# Editing a minibinder against an archaeal PUA-like domain protein

The target was the rRNA small subunit methyltransferase F RNA-binding PUA-like domain-containing protein from Candidatus Aenigmatarchaeota archaeon.

Target sequence: MQVEEVGKERIEEIEKLIEKNYGCRIDLSVYRIFINKKGKIYLFNKVGLKNSLIRRASYIGLYFGKIKKNEKIQLSTEGSQIVGKSATKNIAILDEENLKRYMEGLTCFWKELINCEENNFVLIKNKNDYYGSGILRKNFIESLTPKGRRIMSEMKKI

Starting binder: MKEEIFFAIEDSDKYDEEKLKKAIELLLEISDDAEMVIGIKSGDTVNFTIKTKNGVFDYEVNLN

In silico complex, binder last:
Amino acid sequence: MQVEEVGKERIEEIEKLIEKNYGCRIDLSVYRIFINKKGKIYLFNKVGLKNSLIRRASYIGLYFGKIKKNEKIQLSTEGSQIVGKSATKNIAILDEENLKRYMEGLTCFWKELINCEENNFVLIKNKNDYYGSGILRKNFIESLTPKGRRIMSEMKKI
Amino acid sequence: MKEEIFFAIEDSDKYDEEKLKKAIELLLEISDDAEMVIGIKSGDTVNFTIKTKNGVFDYEVNLN
């Protein structure tokens, strides 16, 4: 895997993608940002933590999201929490039953949609919290919960 | 402070910090003039990208 730190111009492009897809302005220039060849975006704080034993700056970051074709961007769980605070577009509100289905990686259904586009990414919201992304289809949502974060489904026994 | 060490987790699983530190220390020891170490954890595996004056090297390390 090859990651490269990106500069101001690329950061502004990402901010524009977020505005286009989620209807909000997020200042990402407060981070140091790395992108891999697959378009995965990692955010790090600009201030590192020094470890006196090794005398090096250490930066802890998070996976933010992945750039997709056609000027779309899929947000991670953490990315949806950052962007969701200000988002006005592509938000799917789920009740508790369907949030559980989303967390299990199963097809889920919305309670309400806010300015959503069919066949685009939507931020999964329940109450005041965001849980990641899904893909909005005509009558359902495809869960994009990462394999390592899925909870065990009691309903998968057949 | 010449080498910068970046670490990010894709799946938020817990990991052995002591093994991570030892892996980074070993990679810095065998890497001539490392300028930057970027580790990305997915599952039990960390993929390291090490940037040096002479090139970019990638390593895969299991933290089991």
């Amino acid at each position: 895997m090859q990651v490269e730190e990106v500069g101001k111009e690329r950061i502004e492009e990402i901010e524009k993608l977020i505005e286009k897809n989620y209807g909000c302005r997020i200042d990402l220039s407060v981070y140091r940002i790395f992108i891999n060849k697959k378009g995965k975006i990692y955010l790090f704080n600009k201030v590192g933590l020094k470890n006196s034993l090794i005398r090096r700056a250490s930066y802890i970051g998070l996976y933010f999201g992945k750039i997709k074709k056609n000027e779309k961007i899929q947000l991670s769980t953490e990315g949806s929490q950052i962007v969701g605070k200000s988002a006005t577009k592509n938000i799917a509100i789920l009740d508790e039953e369907n949030l559980k289905r989303y967390m299990e990686g199963l097809t889920c259904f919305w309670k309400e949609l806010i300015n959503c586009e069919e066949n685009n990414f939507v931020l999964i919201k329940n109450k005041n919290d965001y849980y990641g992304s899904g893909i909005l289809r005509k009558n359902f949502i495809e869960s994009l919960t990462p394999k390592g974060r899925r909870i065990m489904s009691e309903m998968k026994k057949i | 402070m010449k080498e910068e060490i970046f670490f990010a987790i894709e799946d938020s699983d817990k990991y052995d910090e002591e093994k991570l530190k030892k892996a980074i220390e070993l990679l810095l020891e065998i890497s001539d003039d490392a300028e930057m170490v970027i580790g990305i954890k997915s599952g039990d595996t960390v993929n390291f990208t090490i940037k040096t004056k002479n090139g970019v090297f990638d390593y895969e390390v299991n933290l089991n």

Every structure and binding effect described here was computed, not measured.

## Valine in place of Glu10

With valine in place of Glu10, the design was predicted to bind more loosely than the starting sequence, which remained the parent. From its binder loop, Glu10 had formed a salt bridge with target Lys40, hydrogen-bonded to target Tyr42, and rested against that ring and target Tyr63. The variant could not be placed reliably on the target, probably because valine's short hydrocarbon side chain can make neither polar interaction.

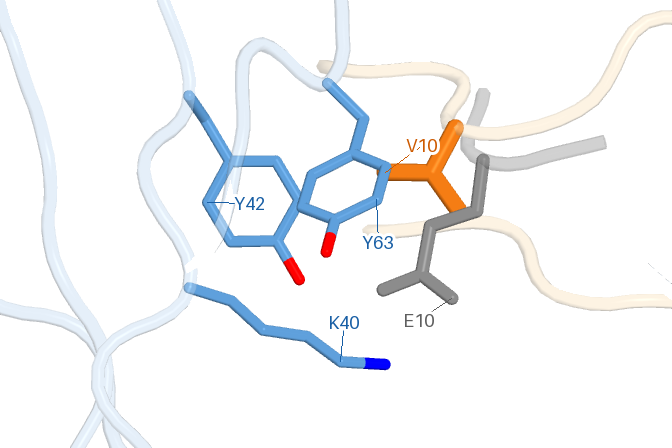
Valine (orange) in place of Glu10 (gray), overlaid on the parent's pose, with target Lys40, Tyr42 and Tyr63 in blue. In every panel, a dashed line is a polar contact in that particular model; the text counts only contacts that most of the models share.

## Glutamate in place of Asp11, tyrosine in place of Ile38

Taken together, these edits were expected to bind the target less tightly than the parent sequence, and were dropped. Binder loop residue Asp11 had only grazed target Arg149, whereas Ile38, on the second strand, had nestled against target Val3 and Phe34. No dependable complex emerged. A large ring with a hydroxyl may fit that hydrophobic spot poorly, but the two edits were not separated.

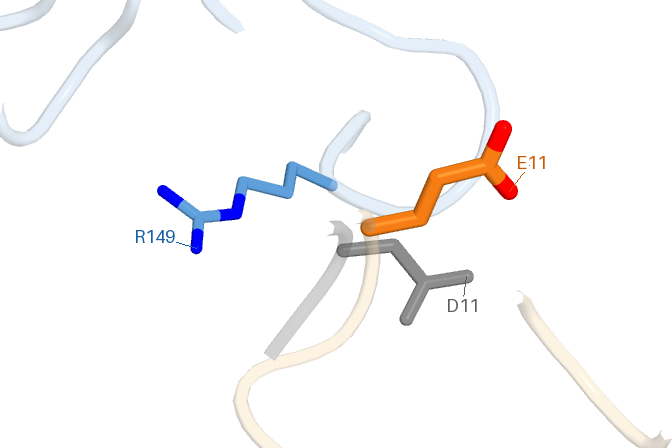
Glutamate in place of Asp11, with target Arg149.

## Glutamate in place of Ile40

Following this edit, the target was predicted to be bound less well, so isoleucine stayed. Ile40, on the binder's second strand, had lain against target Tyr42. The variant's position was uncertain, but a carboxylate, which is costly to strip of water, is plausibly a poor replacement for a hydrocarbon covering an aromatic ring.

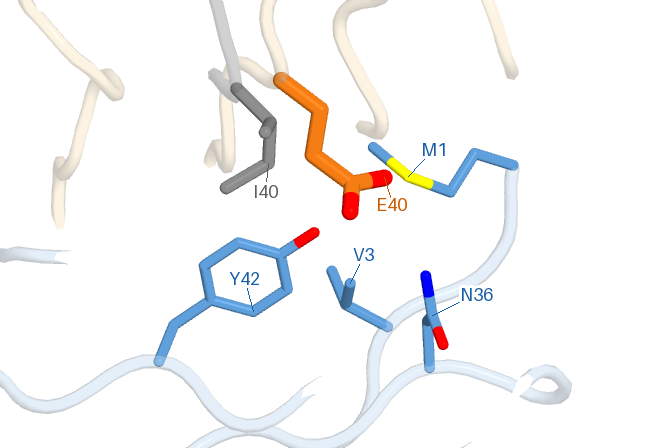
Glutamate in place of Ile40, overlaid on the parent's pose, with target Met1, Val3, Asn36 and Tyr42.

## Asparagine in place of Asp58

The computed effect on binding was strongly favorable, and this design became the parent sequence. On the binder's fourth strand, Asp58 had only brushed target Met1 and Gln2, while asparagine settled against Gln2. Binder Val56 also met that glutamine, and binder Thr49 gained a hydrogen bond to the backbone of target Val3, although binder Phe7 lost its packing with target Ile60.

Aspartate and asparagine are nearly the same size, so removing the charge probably let this part of the sheet lie closer to the target's N-terminal segment.

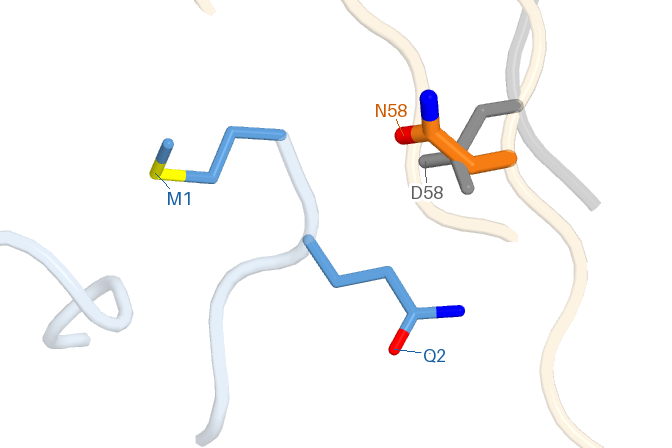
Asparagine in place of Asp58, with target Met1 and Gln2.

## Threonine in place of Glu4, alanine in place of Val56

Predicted affinity was far lower than that of the parent sequence, and neither edit was kept. Glu4, on the binder's first strand, had made a salt bridge with target Arg32 and leaned on target Tyr59. Binder Val56, on the fourth strand, had touched target Gln2. Threonine lacks the charge and alanine has less reach, so either could explain why no trustworthy binding mode was found.

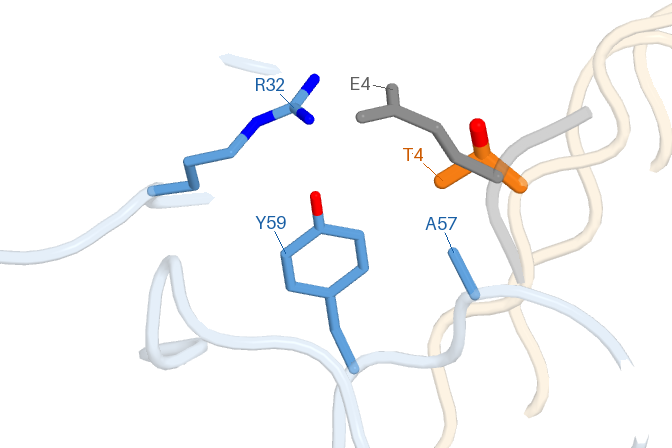
Threonine in place of Glu4, with target Arg32, Ala57 and Tyr59.

## Glutamate in place of Ser12, serine in place of Asp13

Grafting these loop edits onto the parent sequence improved its modelled grip, and both were carried forward. The contacts did not explain the gain. Binder Ser12 had hydrogen-bonded to target Arg149, whereas the new glutamate sat near the similarly charged target Glu78. Binder Asp13 had skimmed target Gly148, and its replacement made no lasting contact. Binder Ala8 also lost its packing against target Leu62.

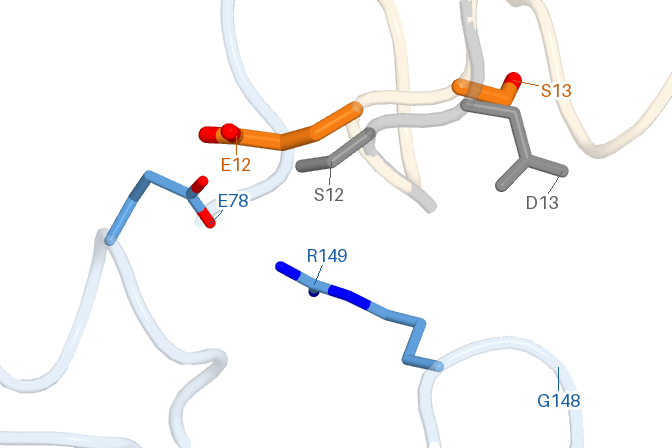
Glutamate in place of Ser12 and serine in place of Asp13, with target Glu78, Gly148 and Arg149.

## Asparagine in place of Phe6, tyrosine in place of Asp11

The resulting design was predicted to be a much looser binder and was set aside. Phe6, on the binder's first strand, had sat among target Arg32, Phe34, Phe44 and Tyr59, while binder Asp11 had made only glancing contact with target Arg149. The variant had no well-defined placement. Putting a small amide into a largely aromatic site seemed the likelier cause, though the tyrosine could have contributed.

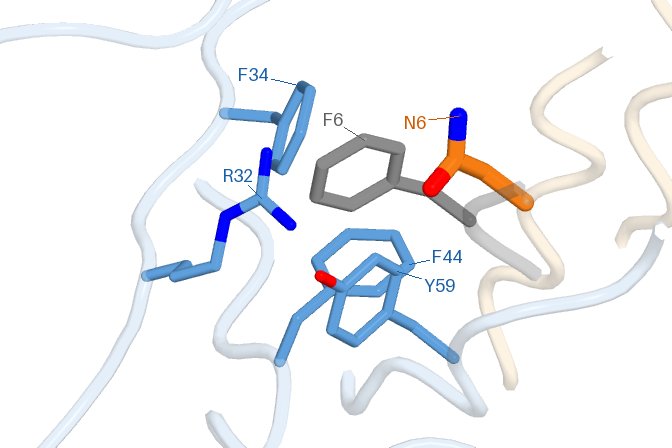
Asparagine in place of Phe6, with target Arg32, Phe34, Phe44 and Tyr59.

## Glutamine in place of Phe6

Taken alone, this edit was expected to make binding far weaker, so phenylalanine was retained. Again the complex could not be modelled with confidence. Glutamine is longer than asparagine, but it too is polar and offers no ring to target Phe34, Phe44 and Tyr59. The result suggested that this site needs a broad hydrophobic surface from the binder.

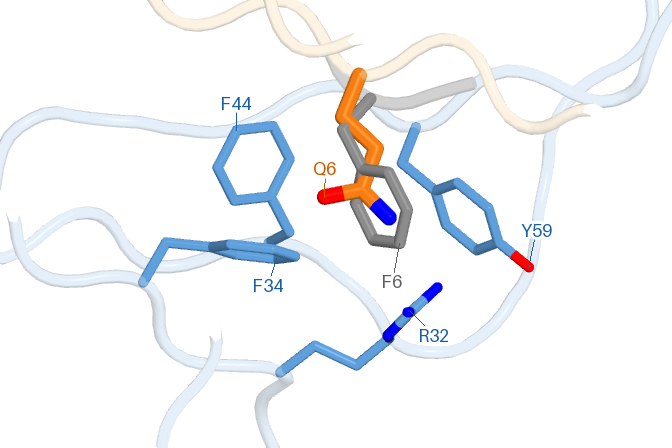
Glutamine in place of Phe6, with target Arg32, Phe34, Phe44 and Tyr59.

## Tryptophan in place of Ile38

After this edit, predicted binding was far worse, and the parent sequence stood. Binder Ile38 had fitted against target Val3 and Phe34, but the tryptophan design found no convincing position. Hydrophobicity was evidently not enough. As may have happened with tyrosine, the ring was probably too bulky for a space suited to a compact, branched side chain.

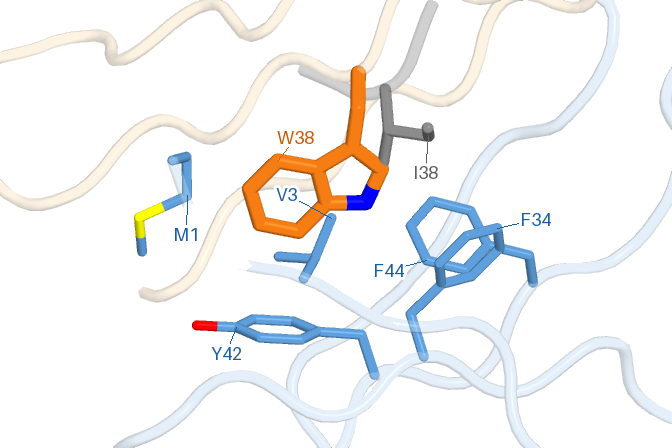
Tryptophan in place of Ile38, with target Met1, Val3, Phe34, Tyr42 and Phe44.

## Valine in place of Ile9, alanine in place of Ser31, lysine in place of Ser42, glutamine in place of Asn58

The combined effect on predicted binding was favorable, and all four edits entered the parent sequence. On the binder's first strand, Ile9 had lightly touched target Gly61 and Tyr63, and valine grazed only Gly61. Binder loop position 31 had no stable contact before or after. On the second strand, Lys42 came near the like charge of target Lys40, where serine had had no steady partner. Binder Gln58 preserved the contact with target Gln2, consistent with a neutral amide suiting that spot.

Binder Ile5 also stopped packing against target Arg56. These changes offered no clear reason for the improvement, and no single edit could be credited.

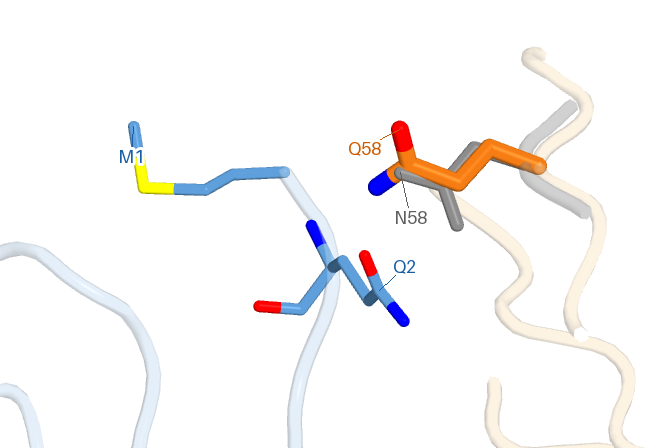
Glutamine in place of Asn58, with target Met1 and Gln2.

## Lysine in place of Tyr15, isoleucine in place of Glu35

Computed affinity was far lower, and the pair was discarded. Neither binder position, 15 in a loop or 35 on the second strand, engaged the target steadily before or after. Yet binder Glu4 lost its hydrogen bond and packing with target Tyr59, and binder Ile5 lost a backbone hydrogen bond to target Ala57 while regaining contact with target Arg56. This hinted at an indirect effect on how the first strand was seated.

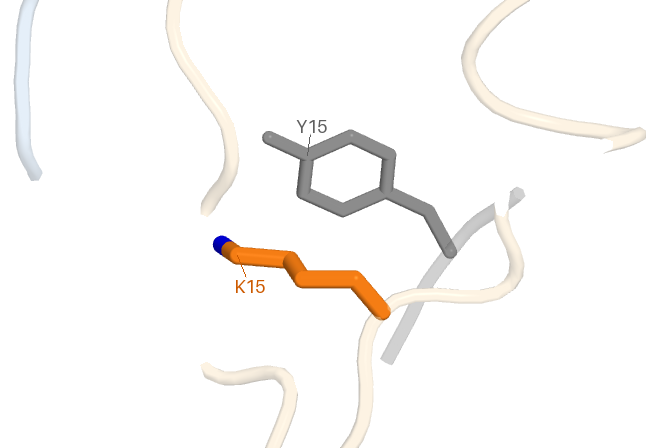
Lysine in place of Tyr15, with the parent overlaid on the new pose and no target residue near enough to draw.

## Proline in place of Lys21, isoleucine in place of Glu25, tyrosine in place of Met36, threonine in place of Gln58

Adding these edits greatly loosened the predicted grip, and none was kept. In the binder's helix, Lys21 had rested on target Leu53 and Glu25 had just reached target Ile54. In its sheet, Met36 had met target Phe34 and Gln58 target Gln2. No reliable arrangement was obtained. Proline was a natural suspect because it interrupts helical hydrogen bonding, but any of the other edits could have mattered.

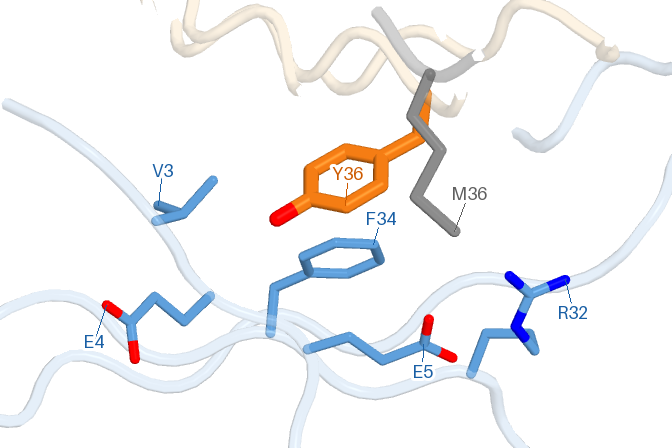
Tyrosine in place of Met36, overlaid on the parent's pose, with target Val3, Glu4, Glu5, Arg32 and Phe34.

## Lysine in place of Tyr15

This single edit gave a much looser predicted binder, so tyrosine stayed. The variant could not be docked with any certainty, and direct contacts did not explain why, since binder Tyr15 had no persistent target partner. Its ring may help support the binder's own fold. Lysine here could therefore have been enough to account for the earlier loss alongside isoleucine in place of Glu35.

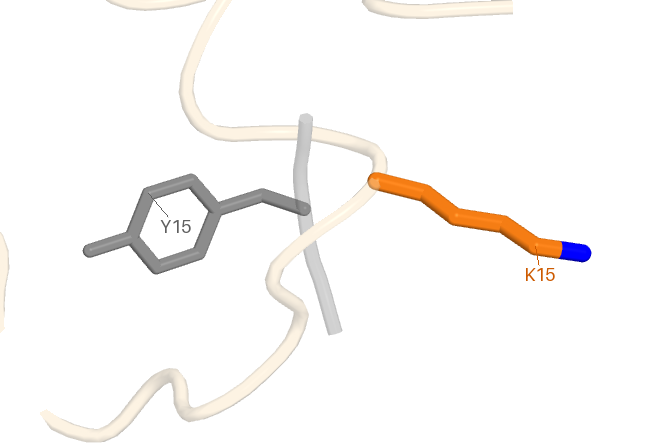
Lysine in place of Tyr15, overlaid on the parent's pose, with no target residue near enough to draw.

## Methionine in place of Phe6, glutamine in place of Glu10

Together, these edits were expected to weaken binding greatly, and both were dropped. The bound geometry was unresolved. Methionine is hydrophobic but lacks the flat ring that binder Phe6 had presented to the target's aromatic cluster. Glutamine might still hydrogen-bond to target Tyr42, but cannot reproduce the salt bridge from binder Glu10 to target Lys40. Both explanations fitted the earlier designs, though their shares were unknown.

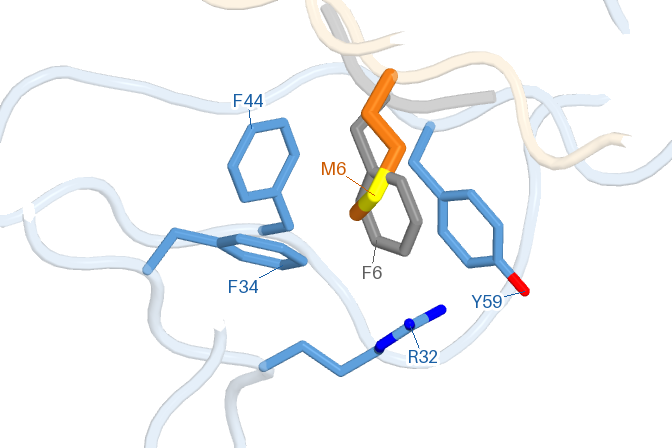
Methionine in place of Phe6, with target Arg32, Phe34, Phe44 and Tyr59.

## Alanine in place of Ile38, lysine in place of Asn47

Modelled affinity was far below that of the parent sequence, which was retained. Alanine scarcely reached target Val3 and Phe34, where binder Ile38 had packed. On the binder's third strand, Asn47 had hydrogen-bonded to the backbone of target Met1, which lysine merely brushed. Binder Phe7 regained contact with target Ile60, apparently without compensating. Position 38 may tolerate too little bulk as poorly as too much, but the lost hydrogen bond could also have been responsible.

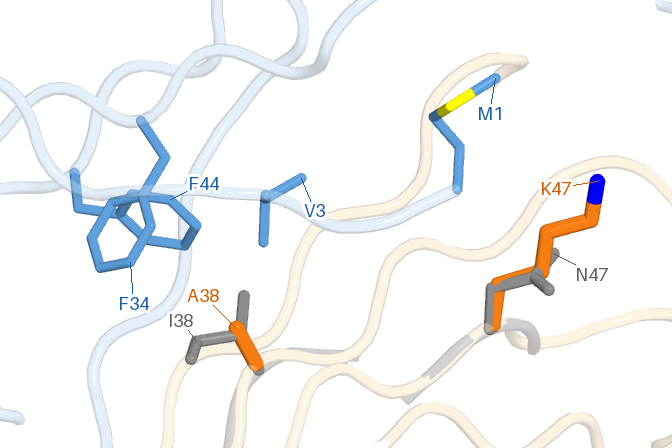
Alanine in place of Ile38 and lysine in place of Asn47, with target Met1, Val3, Phe34 and Phe44.

## Lysine in place of Glu60

Following this charge reversal, predicted binding was worse, and the edit was left out. Neither residue at this position on the binder's fourth strand held a steady target contact, but binder Asn47 lost its hydrogen bond to the backbone of target Met1. The altered charge may have disturbed that part of the sheet indirectly.

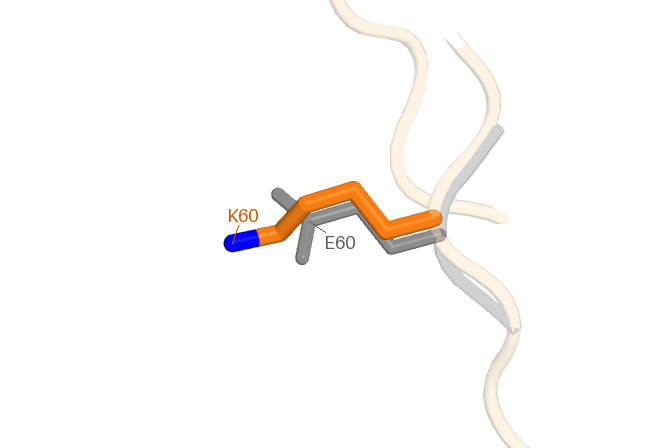
Lysine in place of Glu60, with no target residue near enough to draw.

## Glutamate in place of Met1

The computed effect of editing the binder's first residue was detrimental, so methionine remained. Neither side chain engaged the target consistently. However, binder Glu4 lost its hydrogen bond and packing with target Tyr59, and binder Ile5 lost its backbone bond to target Ala57 while picking up contact with target Arg56. Another negative charge near binder Glu3 and Glu4 may have unsettled the start of the strand.

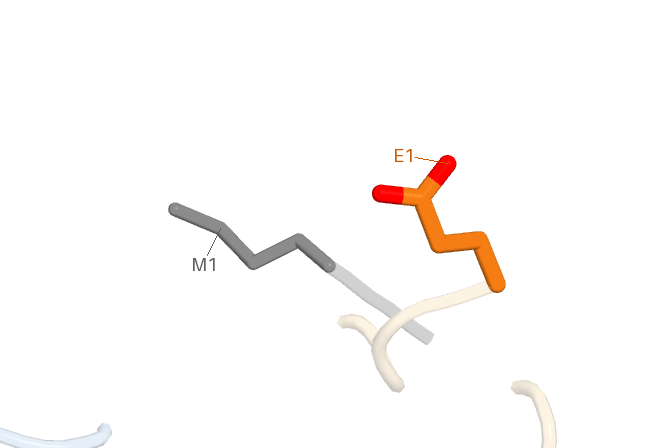
Glutamate in place of binder Met1, with the parent overlaid on the new pose and no target residue near enough to draw.

## The resulting binder and what the predictions favored

The best design overall was: MKEEIFFAVEDESKYDEEKLKKAIELLLEIADDAEMVIGIKKGDTVNFTIKTKNGVFQYEVNLN

It carried valine in place of Ile9, glutamate in place of Ser12, serine in place of Asp13, alanine in place of Ser31, lysine in place of Ser42 and glutamine in place of Asp58. It was predicted to bind far better than the starting sequence, through a confidently modelled interface.

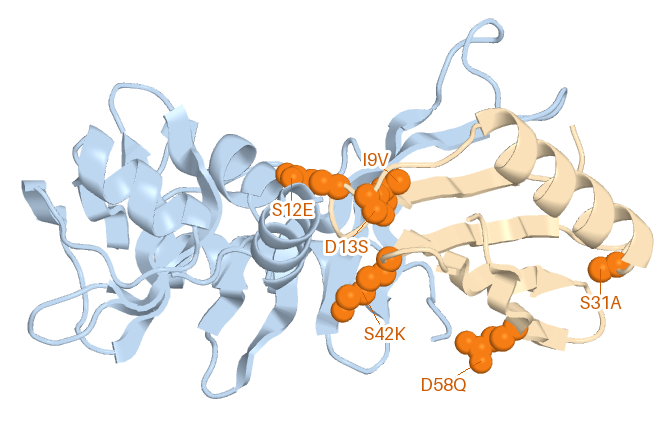
The whole final complex, with the target pale blue, the binder pale orange and the side chains that differ from the start as orange spheres.

The predictions favored a binder whose first strand paired with the target's, through backbone hydrogen bonds from binder Ile5 and Phe7 to target Ala57, Tyr59 and Gly61. They favored phenylalanine at binder position 6 for the aromatic cluster, and glutamate at 10 for target Lys40 and Tyr42. Binder Glu3 and Glu4 added salt bridges to target Arg56 and Arg32, respectively, though neither was tested alone.

On the binder's second strand, medium-sized hydrophobic side chains were preferred: Ile38 against target Val3 and Phe34, and Ile40 against target Tyr42. Binder Met36 also covered target Phe34, and binder Phe7, Leu20, Lys21 and Ile24 gathered around target Leu53. Beside the target's N-terminus, a neutral amide at binder position 58 did better than aspartate, accompanied by hydrogen bonds from binder Asn47 and Thr49 to the target backbone.

Within the binder, the predictions argued against polar replacements for Phe6, losing the charge at 10, bulky rings at 38 and an acid at 40. They also favored keeping Tyr15, Glu60 and Met1, so a lack of steady target contact did not make a position safe to edit.